# Fitting a nanobody to a TIGR02647 family protein

The nanobody covers a long loop and parts of the flanking helices on its target, a TIGR02647 family protein from Accumulibacter sp. Its CDR3 runs along the loop, with CDR2 and the framework alongside. All structures are computed, and each change's effect is inferred from these models rather than measured.

Target sequence: MPFTPDLVDELNTLVHFDLASTQQGIKIHKTAAPAIIAATQRLHSKGLLTQIDGGYLTSLGRDAAEHVQAALTILTSLPASSKD

Starting nanobody: QVQLQESGGGLVQAGGSLRLSCAASGRTFSIYAMGWFRQAPGKEREFVAAIDWSDGDTYDADSVKGRFAISRDNAKNTVYLQMNSLKPEDTAVYYCAAEVEESPFIQARSMHYWGQGTQVTVSS

Co-folded model of the target and the binder:
């Protein structure tokens, strides 16, 4: 199964970043769920984040986040029927 | 239902110090975190520092680490940003912001209330 629980947590973390911005970092709350804290640490160790507690996306991290958010948008968008 | 009022901005020479204040009023019991963001002309709003309301833990952007310190006074529902060793690149409008719902991350889009902003100008 290619999307392990740990990978799902990493994907969910990547969708929090604002891709319209290159100067807005994020910081994880120290009271966040342990799984999210651990996913942030793994993303940092993989070179996707600049800080162990968030910071900014690296070039690789931004590329990953763009693909994840695009996929999420497609998968969560329903074919719209116009109601108007 | 939360109002934020910043004060303490102004003109200062490089290497100088300023202390910003942000007083919260209204439904302040709902505050989860408060922080400071800044926006220079032609640039995006940037995270500066934040403080968790429950335990007082602080967070700093790397660009200000060691120079700025956020603190709070619970009795006055006020947060402070002590800015030391100021540089011309710190010139910006500084905004106080409050988060009133739990979120795993502190970022601009998680903030529910914003102050009007206070100008800080650092001359070389």

Numbering is sequential along each chain, and all changes are in the nanobody. Each mutant is built from and compared with the working design, the best so far.

## 1. Y32A, D57Q, Y59L, S103W

In CDR1, Y32 grazes target H29 and T31. In CDR2, D57 and Y59 meet target K30, with Y59 also reaching K27 and H29. In CDR3, the S103 backbone hydrogen-bonds to target H29.

Together the changes are predicted to impair binding. No reliable pose emerges, so the cause is unclear.

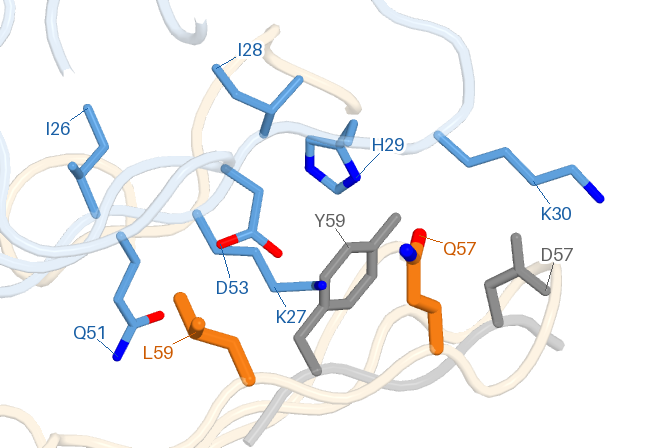
Y59L and D57Q, with old side chains gray, new ones orange, and target residues including K27, H29 and K30 blue. The close-ups each come from a single predicted structure, whose polar contacts are dashed; the text counts only contacts that most of the models share.

## 2. Y32A, I106F, Q107S, A108R

Y32 is peripheral. In CDR3, I106 pairs backbones with target K27, Q107 hydrogen-bonds to the target H16 backbone, and A108 brushes target Q24.

This mutant is predicted to be strongly deleterious. Its placement is uncertain, though altering consecutive residues may disturb the backbone pairing.

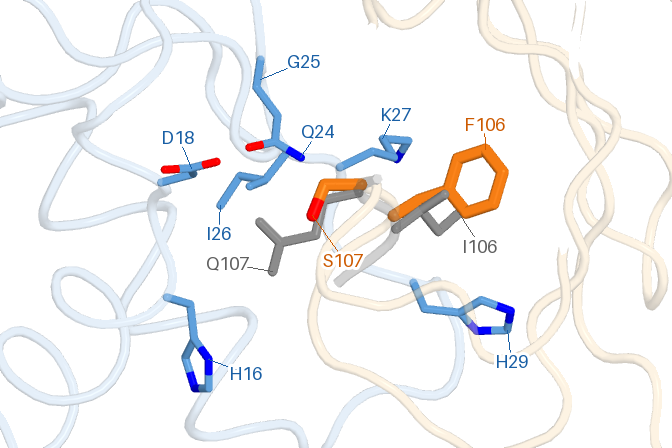
Q107S and I106F near target H16, I26 and K27.

## 3. F105D

The F105 ring in CDR3 nestles among target T13, H16, I26, I28 and I36.

Aspartate is predicted to impair binding, and gives no dependable pose. A short, charged side chain probably cannot fill this largely nonpolar patch and is costly to strip of water.

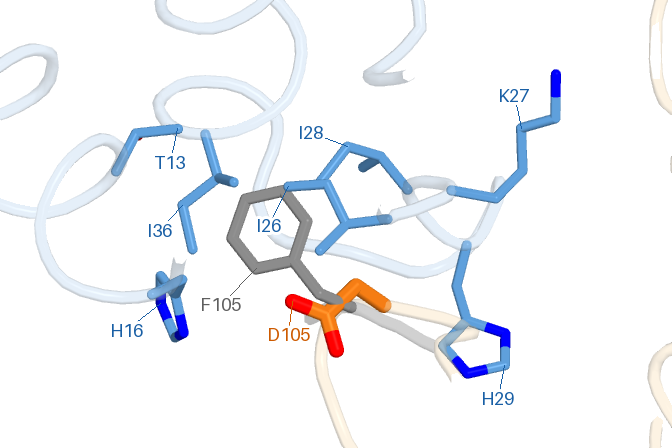
F105D among target T13, H16, I26 and I28.

## 4. D52S, S103Y, P104A, F105S

D52 of CDR2 and the backbones of S103 and P104 hydrogen-bond to target H29, while P104 and F105 rest against target H16 and I36.

The combination is predicted to impair binding severely. The new contacts are unresolved, but lost nonpolar surface and hydrogen bonding could both contribute.

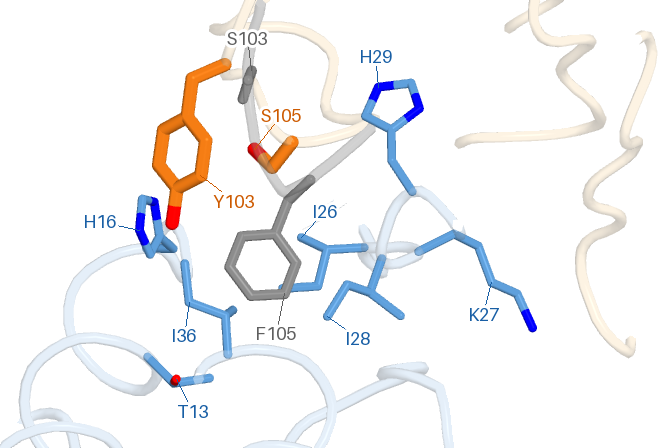
F105S and S103Y, laid onto the working design's pose, near target H16, I28 and H29.

## 5. Q107L

Besides bonding to the target H16 backbone, Q107 lies against target I26.

Leucine is predicted to be deleterious, and the nanobody cannot be placed with confidence. The likely cost is the glutamine amide, whose hydrogen bond a hydrocarbon cannot replace.

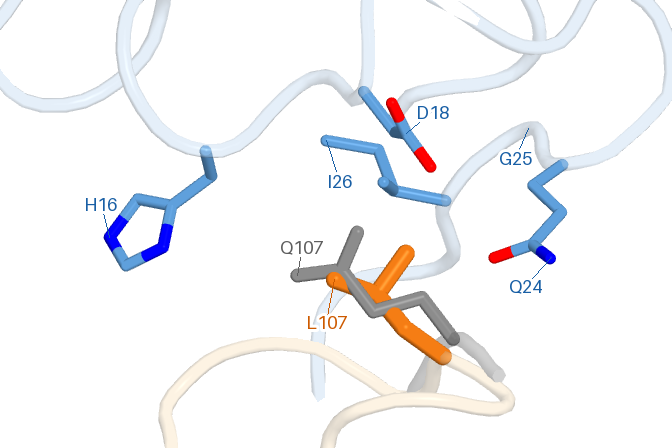
Q107L beside target H16, D18 and I26.

## 6. Y32F, D57W, S103Y, R109Y

Y32, D57 and S103 lie along target H29 to T31. R109, in CDR3, leans on target H16 and hydrogen-bonds to its backbone.

These changes are predicted to be highly deleterious. Added aromatic bulk may crowd the loop, but there is no trustworthy pose to confirm it.

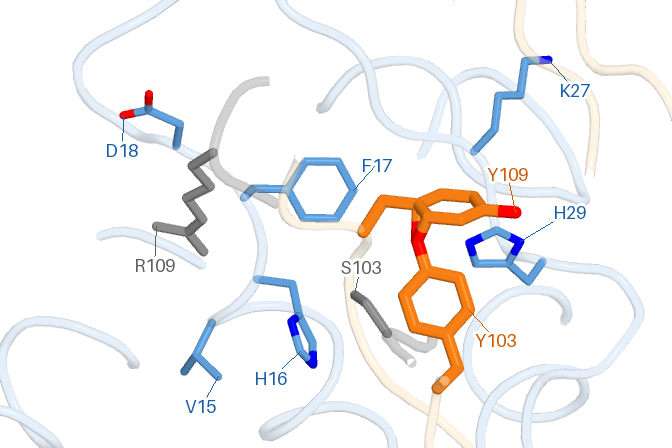
R109Y and S103Y, overlaid on the working design's pose, near target H16, D18 and H29.

## 7. Y32S, P104E, I106N, R109V

P104 and I106 pair backbones with target H29 and K27, respectively. R109 contacts target H16, and Y32 sits at the rim.

This set is predicted to impair binding. No clear pose results; polar side chains at 104 and 106 may suit the closely fitted strand poorly.

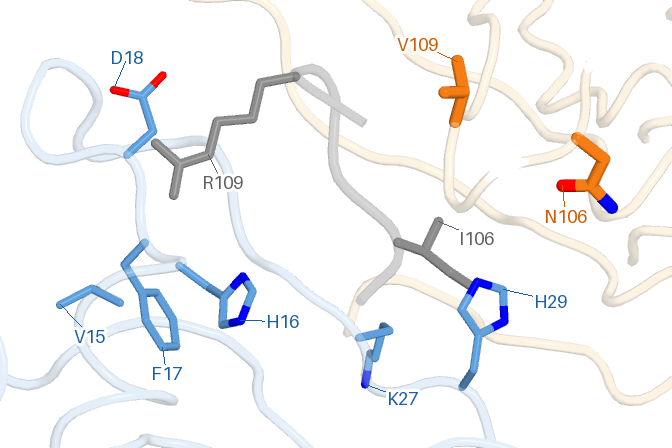
R109V and I106N, placed on the working design's pose, near target H16, K27 and H29.

## 8. Y32I, D57P, F105Y, R109S

Y32 skims target H29, D57 touches target K30, and F105 and R109 both meet target H16.

The mutant is predicted to be deleterious, so the starting sequence remains the working design. With the pose uncertain, a buried tyrosine hydroxyl and a proline-strained CDR2 are only possible explanations.

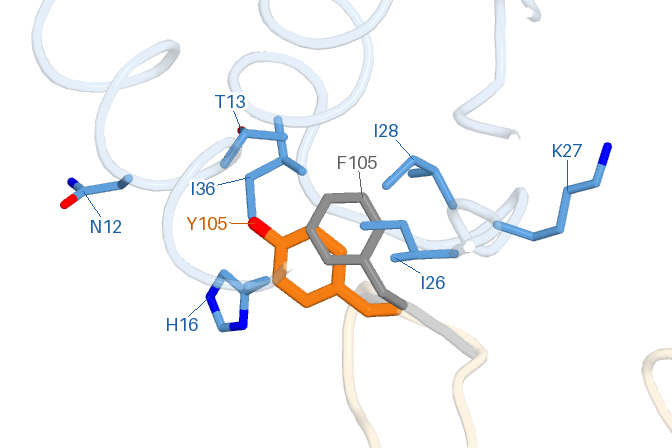
F105Y among target T13, H16, I26 and I28.

## 9. R109S

Here only the arginine that rests on target H16 and bonds to its backbone is replaced.

Serine is predicted to improve binding and joins the working design. S109 touches target D18, F105 gains target F17, and Q107 trades its contact with target I26 for a hydrogen bond to the target D18 backbone. The smaller side chain may let CDR3 settle closer to this stretch. Mutant 8's decline therefore seems to involve its other changes.

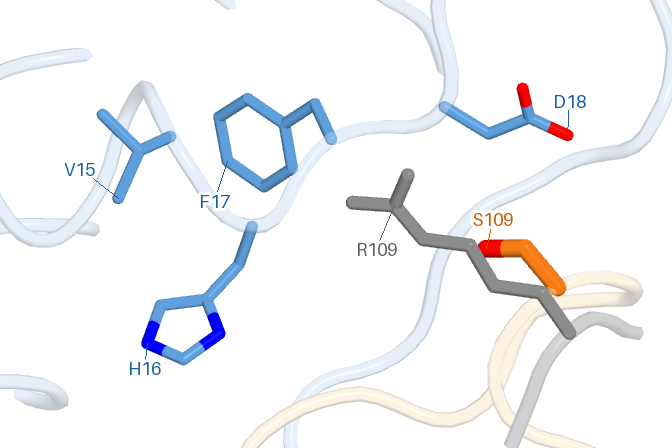
R109S beside target H16, F17 and D18.

## 10. E99H, F105L, I106M, Q107L

E99 in CDR3 hydrogen-bonds to target H29, F105 fills the nonpolar patch, I106 lies along target K27 and H29, and Q107 bonds to the target backbone at H16 and D18.

Replacing them is predicted to impair binding greatly, leaving no credible pose. Q107L, unfavorable alone earlier, probably contributes.

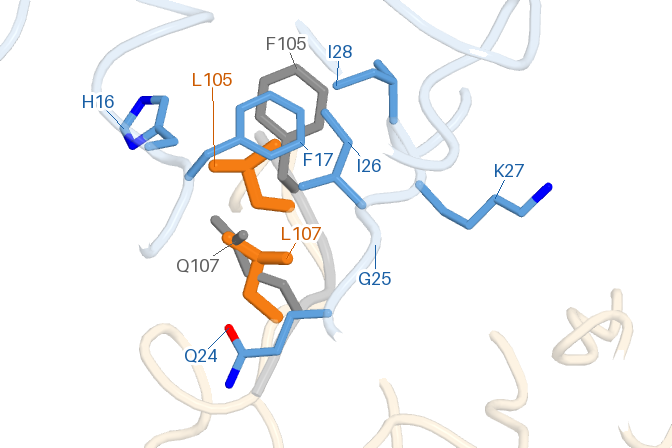
F105L and Q107L near target H16, F17, I26 and I28.

## 11. Y59L, F105V, I106L, A108G

Y59 now only grazes target I28 to K30, and A108 brushes target Q24. F105 occupies the patch, beside I106 on target K27 and H29.

The result is predicted to be deleterious. L106 preserves the backbone pairing, L59 meets target I26, K27 and G55, and G108 makes no lasting contact. V105 loses target T13 and I36, while binder D57 gains a salt bridge to target K27 but nears the like-charged target D53. An underfilled patch is one plausible cause.

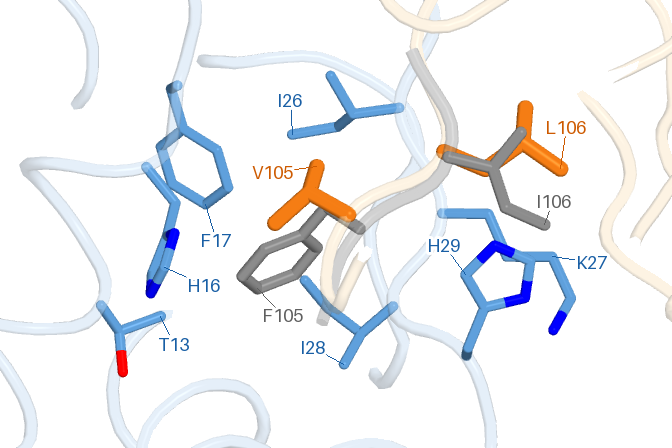
F105V and I106L near target H16, I26, K27 and I28.

## 12. P104I

P104 sits against target H16 and I36 and pairs backbones with target H29.

Isoleucine is predicted to impair binding. No reliable pose is available, but proline's ring may help hold CDR3 in shape in this sequence.

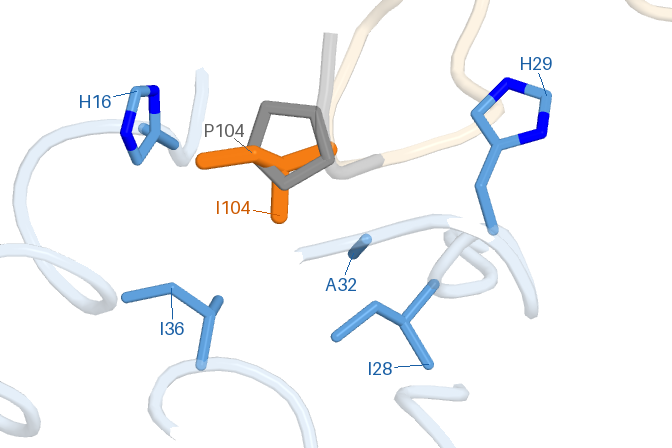
P104I near target H16, I28, H29 and I36.

## 13. Y59F, P104I, S110T, H112N

Y59 skims the target loop, and P104 contacts target H16, H29 and I36. S110 and H112, in CDR3, have no steady partner on the target.

This combination is predicted to be strongly beneficial, and all four changes enter the working design. F59 lies against target G25 and K27. I104 keeps the backbone pairing and touches target H16 and I28. Binder D57 forms a salt bridge with target K27, and the S103 side chain bonds to target H29. Binder D52 switches from target H29 to the K30 backbone, while F105 leaves target I36.

Losing the hydroxyl may let the ring at 59 sit better on the loop, but no single change can be credited. Since P104I alone is unfavorable, the other changes apparently offset it or alter its effect.

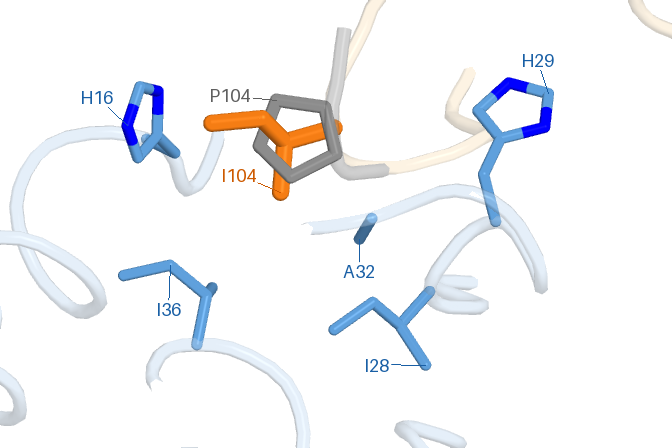
P104I beside target H16, I28 and H29.

## 14. Y32N, F59Y, I104P, I106F

Y32 grazes target H29, F59 covers target G25 and K27, I104 meets target H16 and I28, and I106 rests on target H29.

The mutant is predicted to impair binding sharply. Y59 loses target G25, P104 exchanges target I28 for I36, and F106 keeps its backbone bond but leaves target H29. N32 stays marginal, and binder D52 and D55 lose contacts with target K30. The reversions at 59 and 104 may undo the improved fit, though their effect is not isolated.

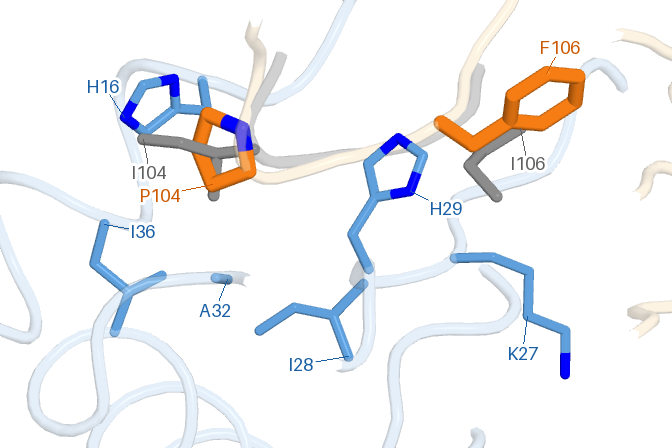
I104P and I106F near target H16, K27, I28 and H29.

## 15. F59Y, I104P, I106W, Q107K

F59 and I106 both contact target K27, I104 touches target H16 and I28, and Q107 follows target H16 to D18.

These changes are predicted to be severely deleterious, with no convincing pose. Tryptophan's bulk and the loss of the amide may compound the reversions.

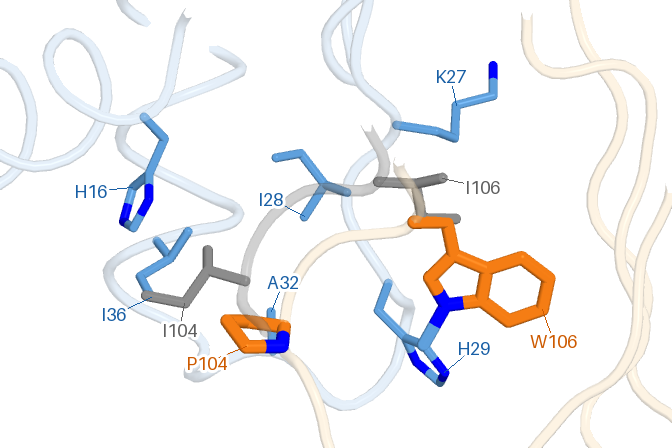
I104P and I106W near target K27, I28 and H29.

## 16. F105W

F105 is surrounded by target T13, H16, F17, I26 and I28.

Tryptophan is predicted to impair binding greatly. It reaches target K27 and T40 but loses F17. Binder S103 loses its hydrogen bond to target H29, while I104 loses its packing against target H16 and Q107 its bond there. The larger ring probably displaces its neighbors.

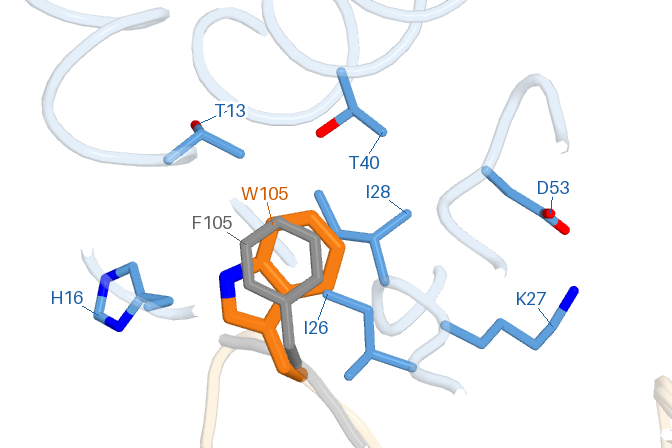
F105W among target T13, H16, I26, I28 and T40.

## The resulting design and what the target favors

The best design is mutant 13, carrying Y59F, P104I, R109S, S110T and H112N. It is predicted to bind far better than the start, with moderate confidence in the modelled interface.

Final nanobody: QVQLQESGGGLVQAGGSLRLSCAASGRTFSIYAMGWFRQAPGKEREFVAAIDWSDGDTFDADSVKGRFAISRDNAKNTVYLQMNSLKPEDTAVYYCAAEVEESIFIQASTMNYWGQGTQVTVSS

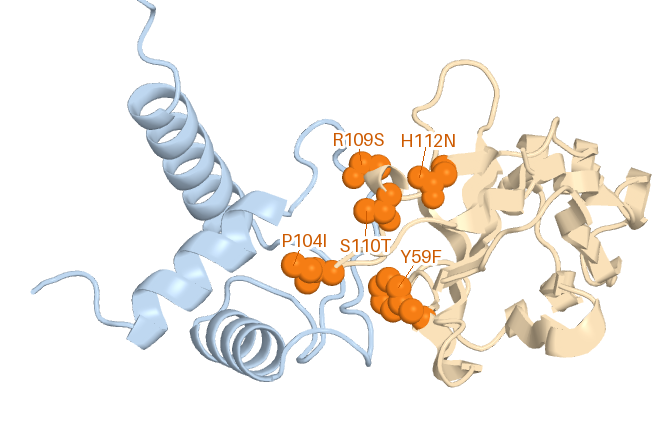
The final complex, with the target pale blue, the nanobody pale orange, and side chains that differ from the start as orange spheres.

The predictions favor a CDR3 whose backbone at 104 and 106 pairs with target H29 and K27. Between them, phenylalanine at 105 fills the nonpolar patch, and isoleucine remains preferred at 106. Glutamine at 107 supplies an amide for the target backbone, and a small serine suits 109 better than arginine. Isoleucine at 104 is favored only in combination, here with F59, T110 and N112.

Around this core, binder E99 and S103 hydrogen-bond to target H29, and acidic D55 and D57 pair with target K30 and K27. Framework E44, E46 and F47 cover target S21 to G25. None of these supporting positions is tested alone.

The predictions argue most directly against aspartate or tryptophan at 105 and leucine at 107. More tentatively, because the evidence comes from combined changes, they disfavor smaller side chains at 105 and aromatic bulk at 103 and 106.